The target is a ferredoxin from Eubacteriales, or possibly one domain of it. Its site is largely helical, with a hydrophobic patch, several charged side chains and a short loop. The binder is a 122-residue nanobody.

Target sequence: MKMNRNEMEALYAFGCPNLKATVERLRMVAALAPDPVAKKLFYMFSVKLSAEGVERWYRCFYCKLRVLKNYKC

Starting nanobody: QVQLVESGGGSVQAGGSLRLSCAASGSSERFNSMGWYRQAPGKQRELVAAIFGVFITSYADFVKGRFTISRDNAKNTVYLQMNSLKPEDTAVYYCKAARFKFDRSFTVYPYWGQGTQVTVSS

Numbering is sequential along each chain, with no antibody scheme. All structures and binding effects here are computed, and however plausible, none has been measured. Each variant is built on and compared with the reference, the best design so far. Substitutions are always in the binder.

## Variant 1: N32D

N32, in CDR1, rests against target F14. Making it acidic is computed to be favorable, and this variant becomes the reference. D32 has the same partner, so the contacts do not explain the gain.

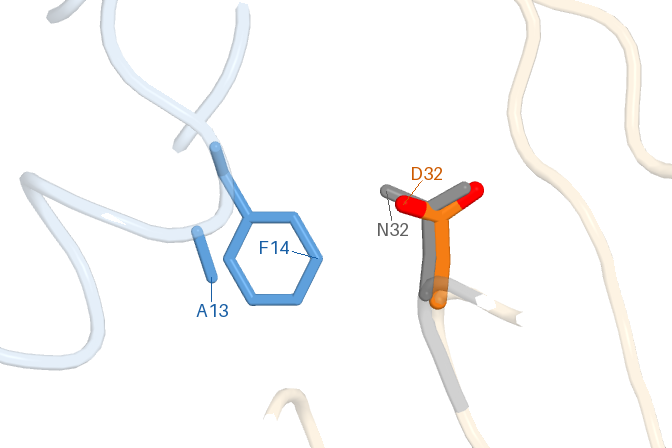
N32D beside target A13 and F14, with the old side chain gray, the new one orange and target residues blue. Each close-up shows one of several predicted models, with close polar atoms joined by dashes; some don't hold up in repeat predictions, and the text doesn't count them.

## Variant 2: F106W

F106, in CDR3, lies on target M28 and L32. With tryptophan here, the nanobody is expected to be a weaker binder, so F106 stays. W106 meets target E24, R25 and M28 but leaves L32, suggesting that the larger ring trades a hydrophobic partner for less suitable charged ones.

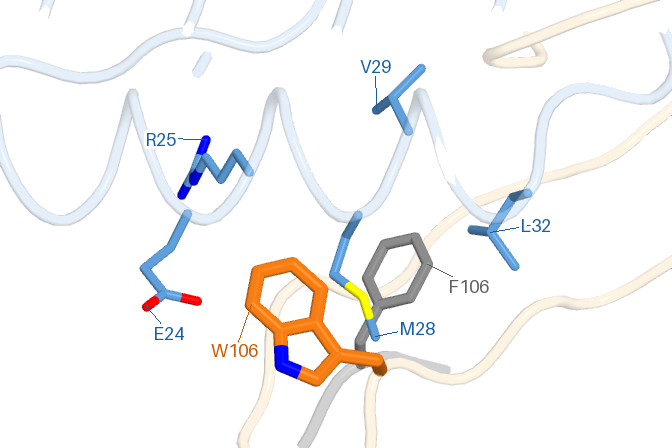
F106W with target E24, R25, M28 and L32.

## Variant 3: D32N+F55R+I56L

D32 touches target F14. In CDR2, F55 contacts target R5 and E9, while I56 sits among target N6, E9, A10, L41 and F42. The combination is computed to be strongly unfavorable and is dropped. No reliable bound structure emerges, and the loss cannot be assigned to any one substitution.

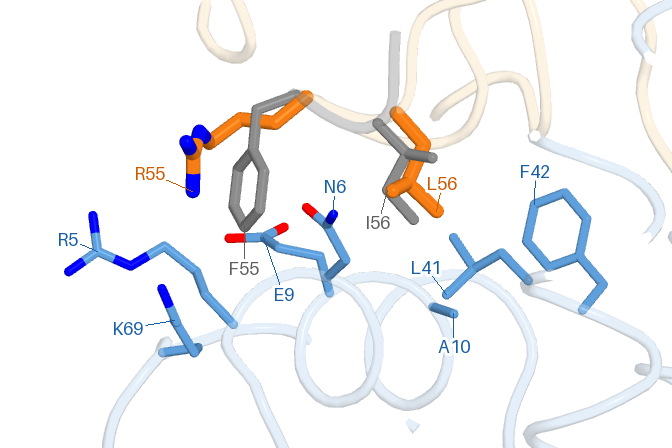
F55R and I56L near target R5, N6, E9 and F42.

## Variant 4: D32I+F106L

This pair replaces D32, on target F14, and F106, on target M28 and L32, with aliphatic residues. A much weaker binder is expected, and the reference stands. The placement of the nanobody becomes uncertain, leaving no contacts to interpret.

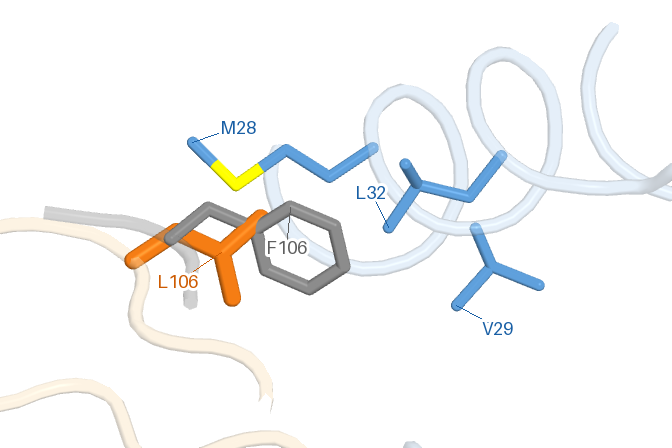
F106L with target M28, V29 and L32.

## Variant 5: R30K

R30, in CDR1, hydrogen-bonds to target Y12 in the starting design but has no lasting partner in the reference. Lysine is computed to be about neutral and is not adopted. K30 also lacks a stable contact, as might be expected when one flexible cation replaces another outside the interface.

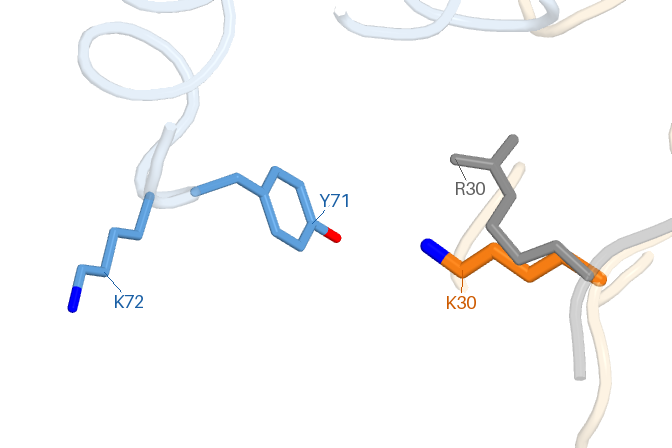
R30K with target Y71 and K72.

## Variant 6: F52Y+V54E

In CDR2, F52 nestles against target F14, A33, P34 and F42, and the backbone of V54 hydrogen-bonds to target E9. Together the substitutions are computed to be strongly favorable, giving a new reference.

Y52 contacts target F14, A33, A38 and F42, and adds a hydrogen bond to target D35. E54 keeps the backbone bond and forms a salt bridge with target K69, although it lies near the like charge of E9. Either new polar interaction could contribute.

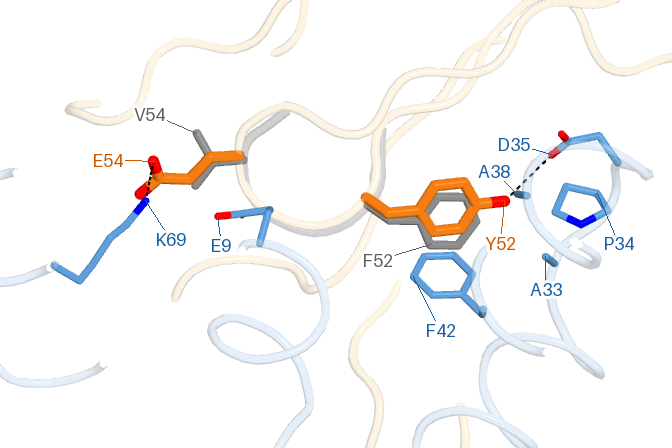
F52Y and V54E with target E9, D35, F42 and K69.

## Variant 7: R30S+E54K+F55S

R30 has no regular partner, E54 interacts with target E9 and K69, and F55 leans on target R5 and E9. The triple variant is expected to be a stronger binder and takes over as the reference.

S30 remains unengaged, and S55 only grazes target R5, N6 and E9. K54 keeps the backbone bond to E9, shedding both the salt bridge and the like-charge pairing. Relief of repulsion may help, but the three effects cannot be separated.

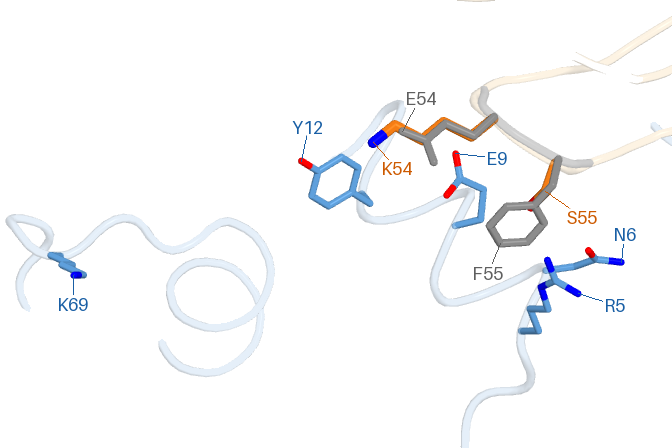
E54K and F55S with target R5, N6, E9 and K69.

## Variant 8: G53F

G53, in CDR2, just brushes target E9, A13 and F14. Adding a phenyl ring is computed to be highly unfavorable, so glycine stays. The model gives no dependable complex. There may be no room for the ring, or the loop may need a backbone shape that glycine allows.

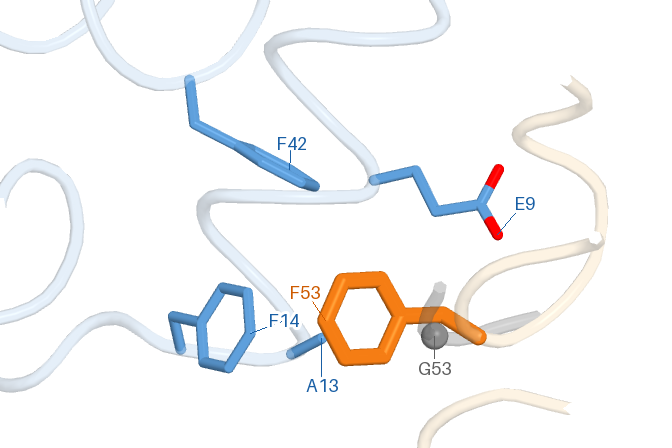
G53F with target E9, A13, F14 and F42.

## Variant 9: F106L

F106 still covers target M28 and L32. Leucine alone is computed to make little difference, and the reference keeps F106. L106 holds both partners and also reaches target V29, so an aromatic ring seems unnecessary here. This casts suspicion on D32I in variant 4, though the background differs.

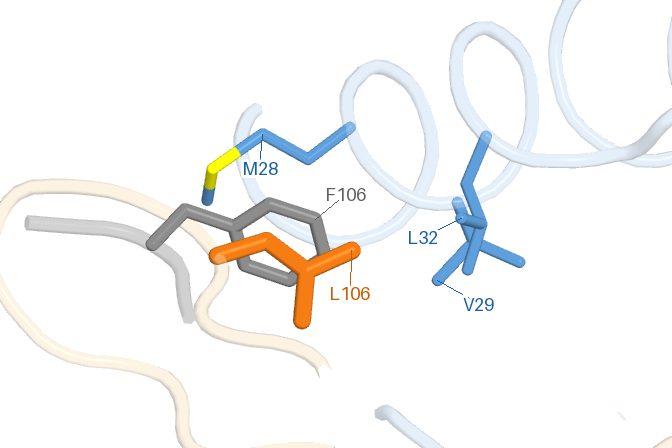
F106L against target M28, V29 and L32.

## Variant 10: Y52F

Y52 sits against target F14, A33, A38 and F42 and hydrogen-bonds to target D35. Without its hydroxyl, the design is expected to be a far weaker binder, and tyrosine is retained.

F52 touches target P34 in place of A38 and cannot bond to D35. The backbone bond from binder K54 to target E9 also disappears. The hydroxyl probably both anchors the ring and helps position CDR2.

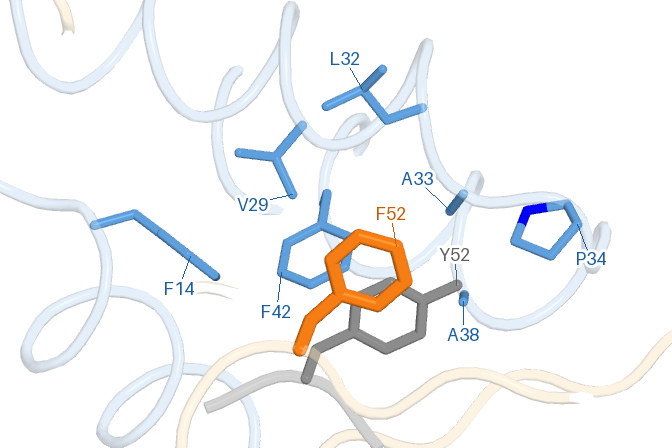
Y52F among target F14, A33, P34, A38 and F42.

## Variant 11: Y52F+K54E

Here the hydroxyl that bonds to target D35 is removed, and K54, whose backbone bonds to target E9, reverses charge. The pair is computed to be very unfavorable and is discarded.

F52 keeps its hydrophobic neighbors but lacks the D35 bond. E54 hydrogen-bonds to target Y71 but loses the E9 bond and sits near that residue's negative charge, while binder I56 leaves target N6. Since Y52F alone carries a large predicted penalty, the share due to K54E is unclear.

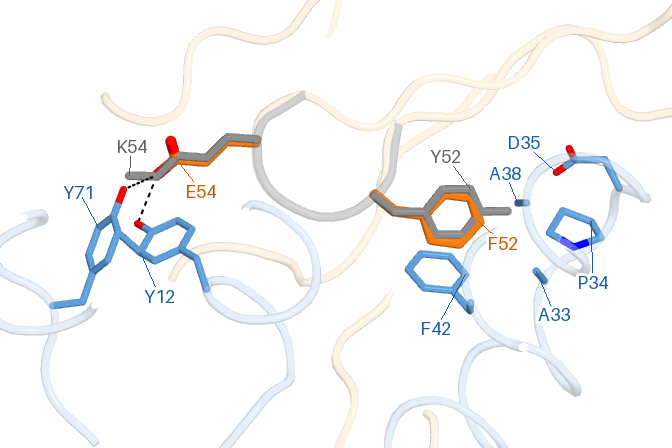
Y52F and K54E with target D35, A38, F42 and Y71.

## Variant 12: S28I+G53F+I56L

S28, in CDR1, has no consistent contact, G53 skims target E9, A13 and F14, and I56 touches target N6, E9, A10 and F42. This variant is expected to be a much weaker binder and is set aside. Its binding mode is unresolved, as with G53F alone, which could account for the result.

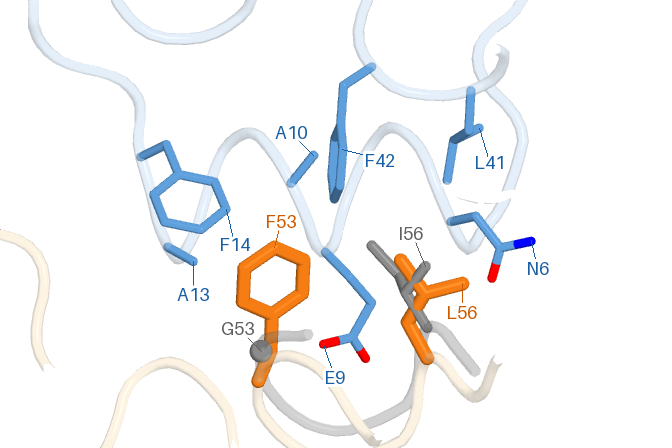
G53F and I56L with target E9, A10, A13, F14 and F42.

## Variant 13: Y52F+G53F+F106L

The substitutions affect Y52, bonded to target D35, the neighboring G53, and F106, on target M28 and L32. The computed effect is strongly unfavorable, leaving the reference unchanged. No trustworthy complex is found. Y52F and G53F are each costly alone, and F106L evidently does not offset them.

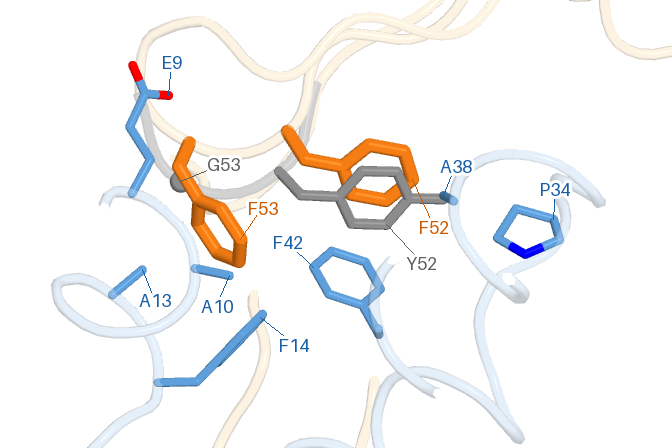
Y52F and G53F with target E9, A13, F14 and F42.

## Variant 14: I56L

I56 fits against target N6, E9, A10 and F42. Its isomer leucine is computed to be unfavorable, so isoleucine remains.

L56 keeps A10 and F42 and gains target L41, but loses N6 and E9. Binder K54 gives up its backbone bond to E9 and touches target Y12, while binder S55 now bonds to E9. Moving the side-chain branch seems to rearrange the loop.

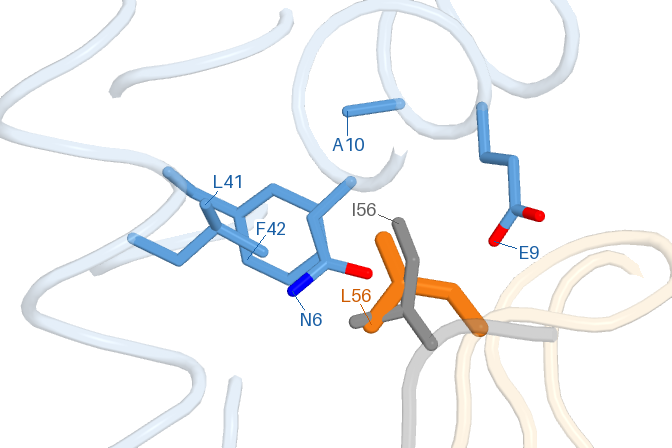
I56L with target N6, E9, A10, L41 and F42.

## Variant 15: Y52L

Leucine replaces the ring that contacts target F14, A33, A38 and F42, along with the hydroxyl bonded to target D35. The expected result is a far weaker binder, and Y52 stays.

L52 touches target F14, A33, P34 and F42 but cannot bond to D35. Binder L47 also loses D35, binder K54 loses its E9 bond, and binder I56 shifts from target N6 to L41. As with phenylalanine, hydrophobic contact alone appears insufficient.

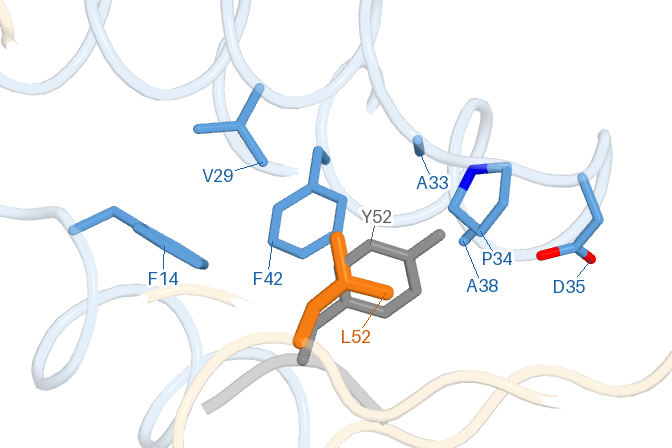
Y52L with target F14, A33, P34, D35 and F42.

## Variant 16: F106M

Methionine takes the place of F106 over target M28 and L32. It is computed to be unfavorable and is not kept. M106 contacts only M28. Tryptophan also loses L32 whereas leucine holds it, suggesting that this contact matters more than hydrophobicity alone.

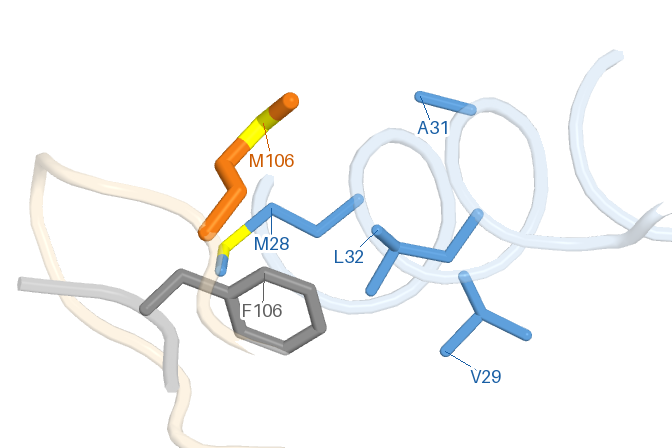
F106M with target M28, V29, A31 and L32.

## Variant 17: F102R

F102, in CDR3, lies against target F14, R25 and V29. With arginine, a much weaker binder is expected, so the reference stands. R102 loses F14 and V29 and brings its positive charge close to R25, while binder I56 picks up target L41. Lost hydrophobic contact and repulsion probably both contribute.

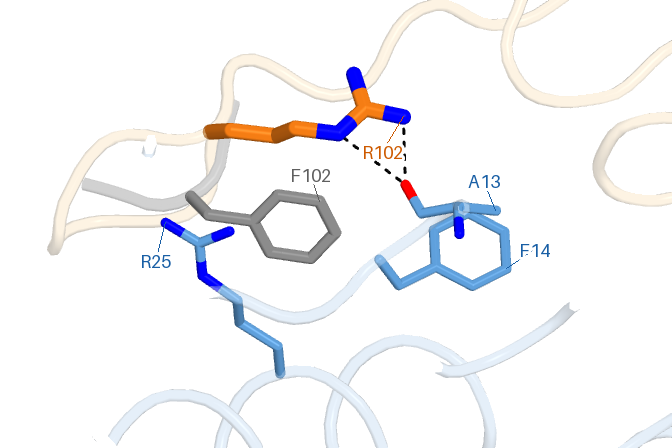
F102R with target A13, F14 and R25, with the old binder laid onto the new pose.

## The final design

The best design overall is variant 7, which differs from the start by R30S+N32D+F52Y+V54K+F55S. It is expected to be a much stronger binder than the starting nanobody, and its interface is modelled with confidence.

Final sequence: QVQLVESGGGSVQAGGSLRLSCAASGSSESFDSMGWYRQAPGKQRELVAAIYGKSITSYADFVKGRFTISRDNAKNTVYLQMNSLKPEDTAVYYCKAARFKFDRSFTVYPYWGQGTQVTVSS

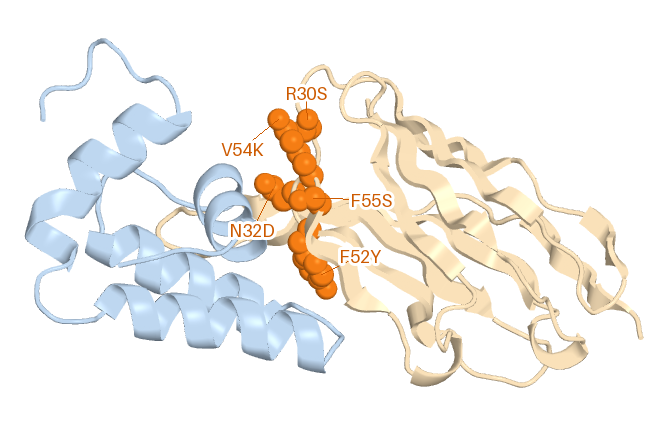
The final complex, with the target pale blue, the binder pale orange and side chains that differ from the start as orange spheres.

## What this target wants

In CDR2, the predictions favor tyrosine at 52, with its ring against target F14 and F42 and its hydroxyl bonded to target D35. They prefer glycine to phenylalanine at 53 and isoleucine to leucine at 56. Binder K54 supplies a backbone bond to target E9, though its side chain's own contribution is not isolated. In CDR1, aspartate is favored over asparagine at 32.

In CDR3, the predictions favor phenylalanine at 102 and either phenylalanine or leucine at 106, spanning target M28 and L32. Binder L47, S58, F100 and V108 complete the interface but are never varied.

The changes to avoid, by these predictions, are removing the hydroxyl at 52, adding a bulky ring at 53, placing arginine at 102 beside target R25, and choosing a residue at 106 that lets go of target L32.